User: The surface in question belongs to a cupin type-2 domain-containing protein from an unclassified spirochaete. The patch the binder covers has a greasy floor of isoleucine, leucine and proline on its strands, edged by loops and strand ends rich in lysine and arginine, with a few aspartates. The binder is a nanobody. Here are the two chains.

Target: MFKVNIDEIPEEGINRVYMRGVSIRYLILEEFGAPNFEMRYFELSKGAKTSIDEHPYEHEIFVLRGRGILLLNDKPVPLRVNDAVLIEPNEKHRLIQDGDEPFGFLCIVPNGVSQSKKKVDLSYGLSGAN

Starting nanobody: DVQLVESGGGLVQPGGSLRLSCAYSGSVSSITSVDWYRQAPGKERELVAGIFFFEPGYADSTNYADSVKGRFTISRDSAKNTVYLQMNSLKPEDTAVYYCNAEATEDGQEYEYWGQGTQVTVSS

Backbone model:
Amino acid sequence: MFKVNIDEIPEEGINRVYMRGVSIRYLILEEFGAPNFEMRYFELSKGAKTSIDEHPYEHEIFVLRGRGILLLNDKPVPLRVNDAVLIEPNEKHRLIQDGDEPFGFLCIVPNGVSQSKKKVDLSYGLSGAN
Amino acid sequence: DVQLVESGGGLVQPGGSLRLSCAYSGSVSSITSVDWYRQAPGKERELVAGIFFFEPGYADSTNYADSVKGRFTISRDSAKNTVYLQMNSLKPEDTAVYYCNAEATEDGQEYEYWGQGTQVTVSS
């Protein structure tokens, strides 16, 4: 059994040009005994956005805080607290903060497919949890 | 490439107004967002306001720092390739060099561009 409160995990910023104001907390990872899925919490401060991405695996997202816009195949889709979102494999996507509050959401992805740039960049990575 | 030129800065009394312009040129169709930042002496550069460009038929999304909300308005004029920052009810703490920042996407790659800055001074 593994349990953590999100407030116990230090916020880690992603200090990259295209992800300024984006922070991540790794909640449940494979090394914690979860063989199928990785659970992360992202928070976007005012004006922040994620990079534009497209890949052969899905995202499952649940909005916990604030408001955002999912730019899905270049079309804006508004998101609000308690929205559940499936981004299907190979859908081009970017998440953008909207409104007056930070935009916070859970992001769940399959294990083993998230070994892209994030795990390659571990030497300066914000979490070190790979 | 994208080039950014700020203008409209100057000296103004407290309570006054200024309109800053960020004229962008070059690969203008690749621009996805424009932000205004400011930096006062001895302080870190901070986001003031931003605008995300969406396709025609969708309203742009804007955001503001708490310190300027209700006083500043960001907008764009696509025909003039310009983003504006209308600054009303100016205060001495708004004194700073204001910078325009743009993100562009070209061939699936994201690039960031900065202007040279324009000085805004709010003083009696």
């Amino acid at each position: 059994m593994f349990k953590v409160n999100i407030d116990e995990i230090p916020e880690e910023g992603i200090n990259r040009v295209y992800m300024r104001g984006v922070s991540i907390r790794y909640l449940i990872l494979e090394e914690f005994g979860a063989p199928n899925f990785e659970m992360r919490y992202f928070e976007l401060s005012k004006g922040a956005k994620t990079s534009i991405d497209e890949h052969p695996y899905e995202h499952e997202i649940f909005v916990l805080r604030g408001r955002g816009i999912l730019l899905l195949n270049d079309k804006p889709v508004p998101l609000r607290v308690n929205d559940a979102v499936l981004i299907e494999p190979n859908e081009k996507h970017r998440l953008i903060q909207d409104g007056d509050e930070p935009f916070g959401f859970l992001c769940i992805v399959p294990n083993g497919v998230s070994q892209s740039k994030k795990k390659v960049d571990l030497s300066y990575g914000l979490s070190g949890a790979n | 490439d994208v080039q950014l030129v700020e203008s409209g800065g100057g000296l103004v009394q407290p309570g006054g107004s200024l309109r800053l312009s960020c004229a962008y040129s070059g690969s203008v169709s690749s621009i996805t967002s424009v932000d205004w930042y400011r930096q006062a002496p001895g302080k870190e550069r901070e986001l003031v306001a931003g605008i995300f460009f969406f396709e025609p038929g969708y309203a742009d999304s804007t955001n503001y720092a708490d310190s300027v909300k209700g006083r500043f308005t960001i907008s764009r004029d696509s025909a003039k390739n310009t983003v504006y920052l209308q600054m009303n009810s100016l205060k001495p703490e708004d004194t700073a060099v204001y910078y325009c920042n743009a993100e562009a996407t070209e061939d699936g790659q994201e690039y960031e561009y900065w202007g040279q800055g324009t000085q805004v001074t709010v003083s009696s």

How does the starting design sit on that patch?

Reply: Everything here, shapes and binding outcomes alike, comes from a structure prediction model, not from an experiment. Residues are numbered straight along each chain, not by an antibody scheme.

In the modelled complex, the binder's CDR2 covers the greasy floor: its Phe54 lies against the target's Ile69, Leu71, Pro76 and Ile96, with Phe52 and Tyr58 alongside. Its CDR3 brings acids to the basic edge, where Glu103 and Glu110 form salt bridges with the target's Arg94, and Glu112 with Arg20. In the framework, Asp66 pairs with the target's Lys46 and Lys69 with Asp100. This design is the first reference.

User: Start in CDR2 with E55R, which turns an acid into a base. What happens?

Reply: Predicted affinity falls sharply, so the reference stays. Glu55 sits near the target's Asp74, acid beside acid, and an arginine might look like a better partner. Yet with Arg55 the model no longer settles on a placement for the binder, so there are no new contacts to read. The old ones don't explain the drop.

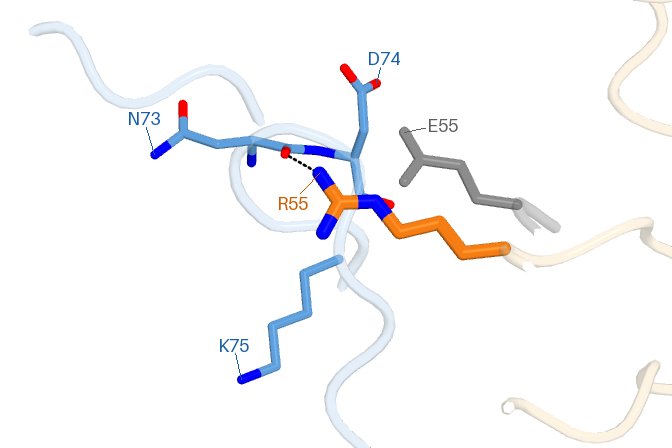
Close-up of E55R near the target's Asn73, Asp74 and Lys75, with the old side chain gray, the new one orange and the target's residues blue. Only one of the repeated predictions is pictured each time, with dashes for its possible hydrogen bonds; only those that persist from model to model count as bonds in the text.

User: Next is Y58L, also in CDR2, on the same reference. An aromatic ring gives way to a smaller greasy chain.

Reply: This is expected to be a much weaker binder, and the swap is not kept. Tyr58 rests on the target's Pro76; with Leu58, no dependable placement emerges. A likely reason is the loss of the aromatic ring, a good partner for proline that leucine cannot replace.

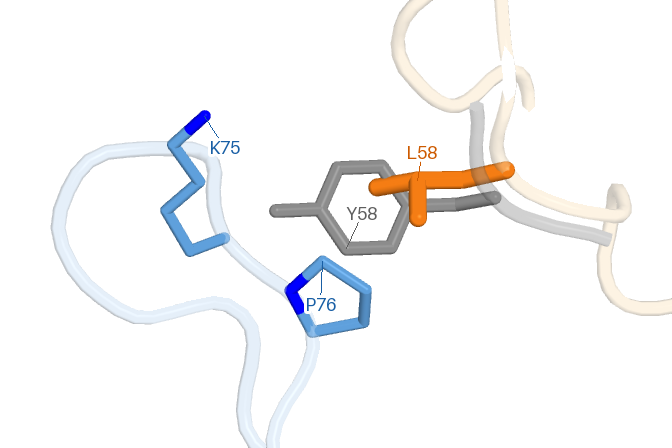
Close-up of Y58L beside the target's Lys75 and Pro76.

User: Now two swaps together: F52L in CDR2 and N101G in CDR3.

Reply: Computed binding goes down by a large margin, and the reference is unchanged. Phe52 covers the target's Lys49 and Ile96, while Asn101 makes only slight contact with Arg20. Neither new residue has a trustworthy position. Loss of Phe52's aromatic surface may contribute, but the pair was tried as one, so the drop can't be pinned on either swap.

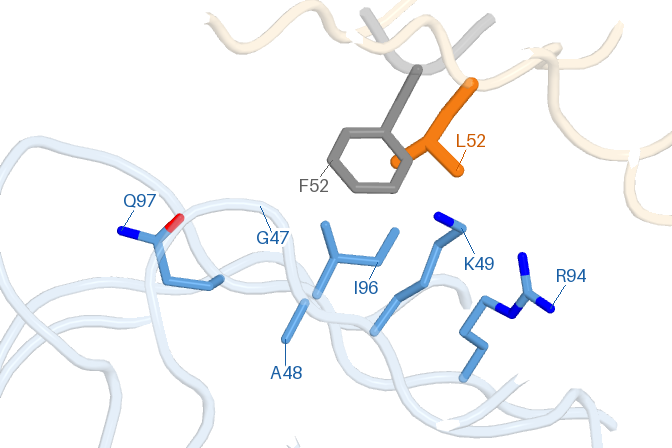
Close-up of F52L among the target's Lys49, Arg94 and Ile96.

User: Another pair: E55Y in CDR2 with E112Y in CDR3. Both acids become tyrosines.

Reply: Predicted binding is greatly reduced, and the reference carries on without them. Glu112 starts out against the target's Val17 and in a salt bridge with Arg20; Glu55 is the acid near Asp74. The modelled complex loses its definition with both tyrosines in place. Tyrosine carries no negative charge to offer Arg20, which may matter, though the pair leaves each swap's share unknown.

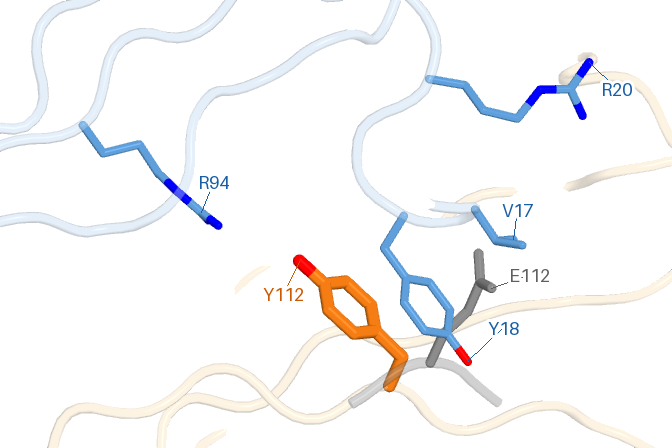
Close-up of E112Y near the target's Val17, Tyr18, Arg20 and Arg94.

User: What about T105M in CDR3, a longer and greasier side chain?

Reply: It is expected to be a weaker binder, plainly though not drastically, so Thr105 stays. Both the old threonine and the new methionine lie against the target's Ile52. With the listed contact the same before and after, the contacts give no reason for the loss.

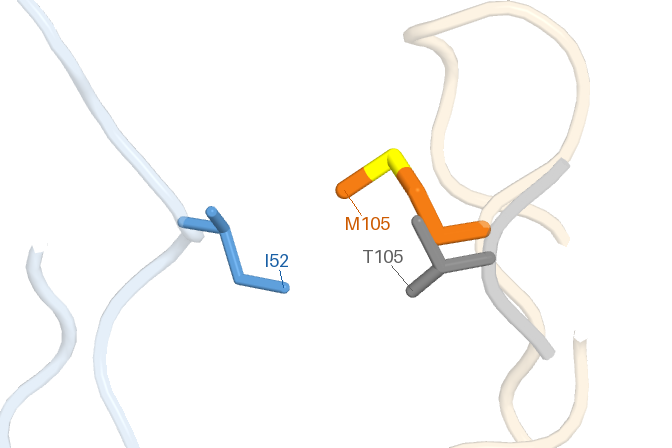
Close-up of T105M against the target's Ile52.

User: Then E103R, again in CDR3, where an acid becomes a base.

Reply: Predicted affinity drops steeply, and the reference keeps its glutamate. Glu103 touches the target's Lys49 and forms a salt bridge with Arg94. Arg103 would bring positive charge to two positive residues, so repulsion is the probable cause. The model finds no firm arrangement for this variant.

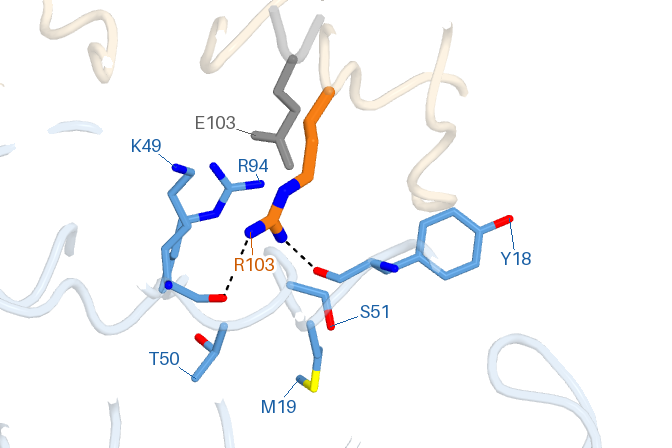
Close-up of E103R near the target's Lys49 and Arg94.

User: In CDR1, S33G removes a small polar side chain. Does that matter?

Reply: It does: predicted binding is clearly reduced, and the swap is dropped. Ser33 makes only a light contact with the target's Lys49, and Gly33 makes no lasting one. Losing a small polar group beside a lysine may be part of the cost, although so slight a contact hardly accounts for all of it.

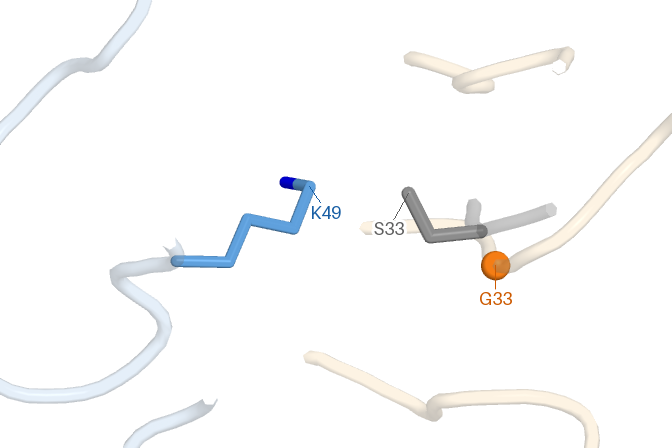
Close-up of S33G near the target's Lys49.

User: Back to CDR2 for a pair: F52E and Y58S, both more polar than what they replace.

Reply: Computed binding falls a long way, and neither swap is carried forward. Phe52 covers the target's Lys49 and Ile96, and Tyr58 rests on Pro76. A glutamate could in principle suit Lys49, but the prediction gives no reliable placement to show it doing so. Two aromatic rings go at once, which plausibly strips greasy cover from Ile96 and Pro76. The Tyr58 change could be enough by itself, since Y58L alone also brings a large fall.

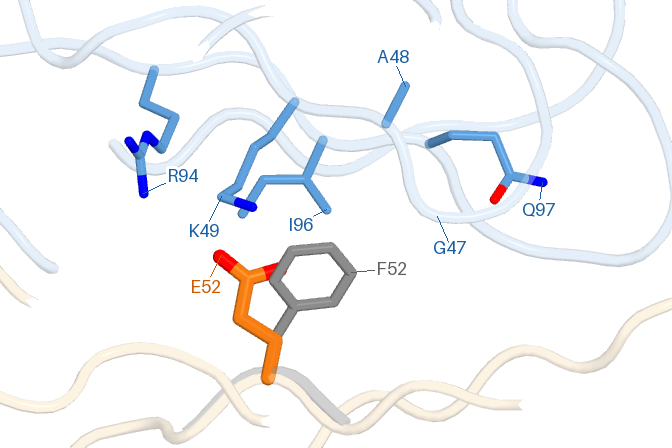
Close-up of F52E near the target's Lys49, Arg94 and Ile96, with the variant laid onto the earlier design's pose.

User: And F52Q with Y58G, at the same two positions but without the added charge?

Reply: This too is expected to be a far weaker binder, leaving the reference where it was. The contacts at stake are the same: Phe52 on the target's Lys49 and Ile96, Tyr58 on Pro76. Once more the binder has no settled position. Glutamine is polar and glycine has no side chain, so lost greasy contact is again the likely reason, with the two effects inseparable.

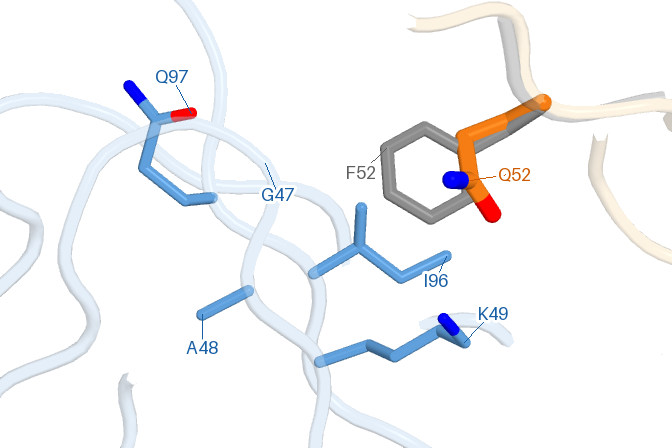
Close-up of F52Q near the target's Lys49 and Ile96, with the variant laid onto the earlier design's pose.

User: Turn to the middle of CDR2. F54L keeps the residue greasy but removes the ring.

Reply: Predicted affinity falls heavily, and Phe54 remains. That phenylalanine touches four of the target's greasy residues: Ile69, Leu71, Pro76 and Ile96. With Leu54 the modelled interface is no longer defined. Leucine is greasy too, so the missing aromatic ring is the likelier reason.

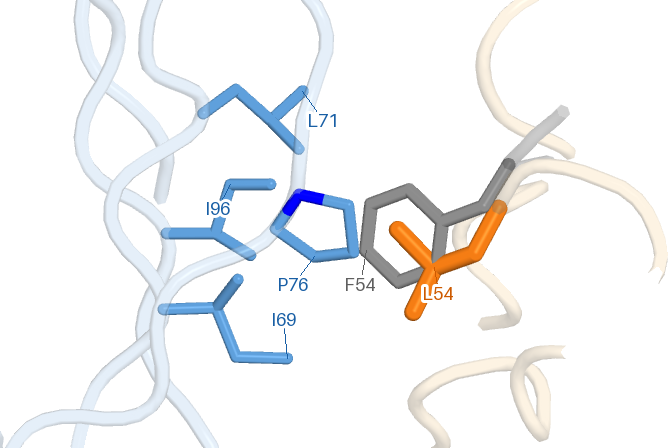
Close-up of F54L over the target's Ile69, Leu71, Pro76 and Ile96.

User: Now F52L together with F54S, both in CDR2.

Reply: Predicted binding is much reduced, and the pair is set aside. Between them, the two phenylalanines cover the target's Lys49, Ile69, Leu71, Pro76 and Ile96. No steady placement survives the double change. Serine is small and polar, a poor match for that greasy floor, but this pair cannot say how much each swap costs.

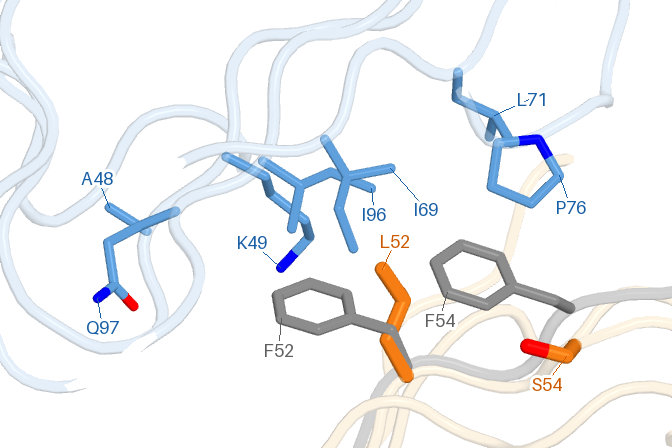
Close-up of F52L and F54S near the target's Lys49, Ile69, Leu71, Pro76 and Ile96, with the variant laid onto the earlier design's pose.

User: What if the ring at 54 stays and only a hydroxyl is added, as in F54Y?

Reply: Computed binding again goes down sharply, so the reference still has Phe54. The ring is kept, yet the model cannot place the binder with confidence. The target residues here, Ile69, Leu71, Pro76 and Ile96, are all greasy, so the added polar group is probably unwelcome.

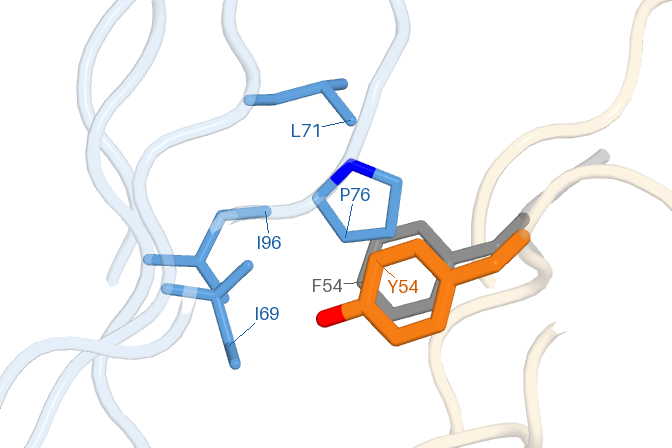
Close-up of F54Y over the target's Ile69, Leu71, Pro76 and Ile96.

User: And F54S by itself?

Reply: It is expected to be a much weaker binder, and it is not adopted. Here the serine stands alone, so the large loss belongs to this swap. It exchanges a broad greasy ring for a small polar group above the target's Ile69, Leu71, Pro76 and Ile96, and the predicted placement falls apart.

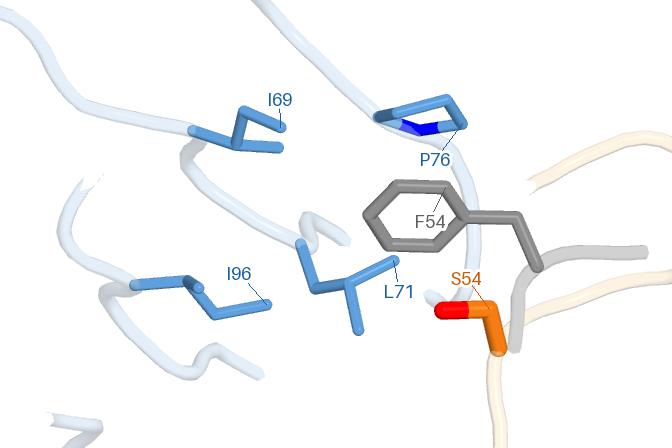
Close-up of F54S over the target's Ile69, Leu71, Pro76 and Ile96.

User: Next, F52V in CDR2 comes with T105Y in CDR3. One side chain shrinks while the other grows.

Reply: Predicted affinity rises, and this double variant becomes the new reference. Val52 still covers the target's Lys49 and Ile96, while Tyr105 keeps Ile52 and adds Lys92. Elsewhere, the binder's Thr32 now meets Ile52 and its Asp35 forms a salt bridge with Lys49. In exchange, hydrogen bonds from Tyr37 to Arg20, Ser61 to Asp98 and the backbone of Tyr64 to Lys46 disappear. Tyrosine's larger surface may help, but the gain belongs to the pair.

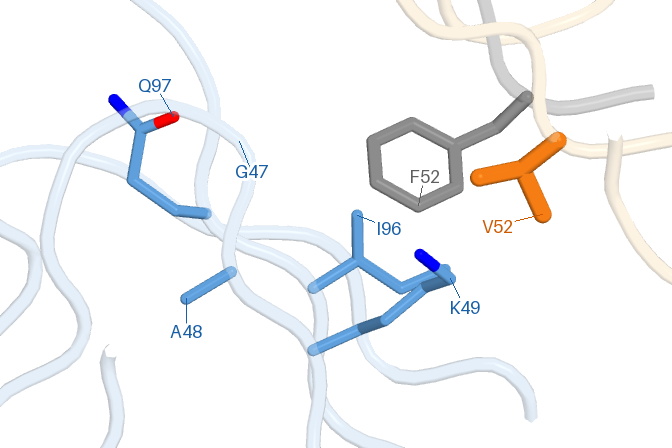
Close-up of F52V near the target's Lys49 and Ile96.

User: On that new reference, try Y105T with E112Y, both in CDR3. The first restores the original threonine.

Reply: Predicted binding is essentially unchanged, so the reference stays, with Tyr105 and Glu112. Thr105 keeps the target's Ile52 but gives up Lys92, and Tyr112 only grazes Arg20 where Glu112 had a salt bridge. Asp35 also loses its bridge to Lys49, while Ser33 gains a hydrogen bond to that lysine and the backbone of Tyr64 regains one to Lys46. Gains and losses may offset each other, but the contacts don't settle it.

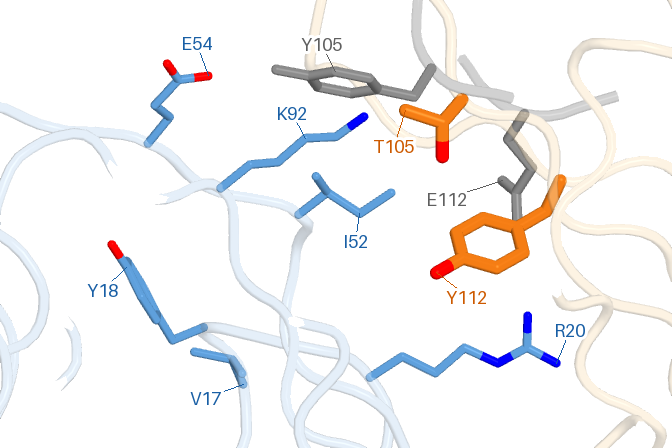
Close-up of Y105T and E112Y near the target's Val17, Arg20, Ile52 and Lys92.

User: Last, T32V in CDR1, on the same reference. The side chain is about the same size but has no hydroxyl.

Reply: Computed binding goes up, and Val32 joins the reference. Threonine and valine both lie against the target's Ile52, but valine is wholly greasy, which probably suits an isoleucine better. The binder's Glu103 loses a salt bridge with Lys49 along the way, and the prediction still favors the change.

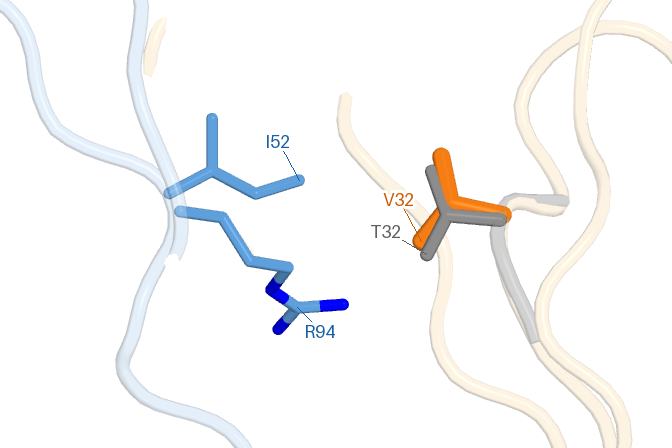
Close-up of T32V near the target's Ile52 and Arg94.

User: So which design finishes best, and what separates it from the start?

Reply: The best is the one carrying T32V, F52V and T105Y. It is predicted to bind far better than the starting design, though the model is only moderately confident in its interface.

Final nanobody: DVQLVESGGGLVQPGGSLRLSCAYSGSVSSIVSVDWYRQAPGKERELVAGIVFFEPGYADSTNYADSVKGRFTISRDSAKNTVYLQMNSLKPEDTAVYYCNAEAYEDGQEYEYWGQGTQVTVSS

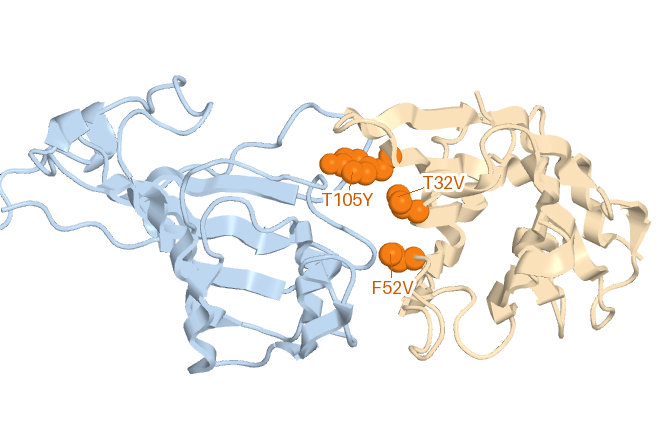
The whole final complex, with the target pale blue, the binder pale orange and the side chains that differ from the start shown as orange spheres.

User: What does this target want from a binder, then?

Reply: The predictions favor a greasy center with charges matched around it. Position 54 is the clearest case: over the target's Ile69, Leu71, Pro76 and Ile96 they favor phenylalanine, and leucine, tyrosine and serine each bring a large predicted loss on their own. At 58, they favor keeping tyrosine on Pro76; leucine alone fails badly, and serine and glycine appear only in pairs that also fall.

Position 52, facing Lys49 and Ile96, is less certain because it never changes alone. Valine belongs to a pair that improves, while leucine, glutamate and glutamine belong to pairs that decline. At 32, a small greasy valine suits Ile52 better than threonine does. At 105, methionine is predicted to be worse than threonine; tyrosine arrives with a gain, but returning to threonine alongside E112Y changes little, so its own value is open.

Around the edge, the target's basic residues call for acids. Glu103 faces Arg94, and arginine there is best avoided. Glu110 also pairs with Arg94, and Asp66 with Lys46, while the binder's Lys69 answers Asp100; none of those three is tested by a swap. Glu112 pairs with Arg20, but how much that matters is unclear, since E112Y falls in one pair and holds level in another. Keeping Glu55 is the safer choice despite nearby Asp74: arginine alone costs a great deal, for reasons the contacts don't show. Ser33 is also worth keeping over glycine, even though its contact with Lys49 is light.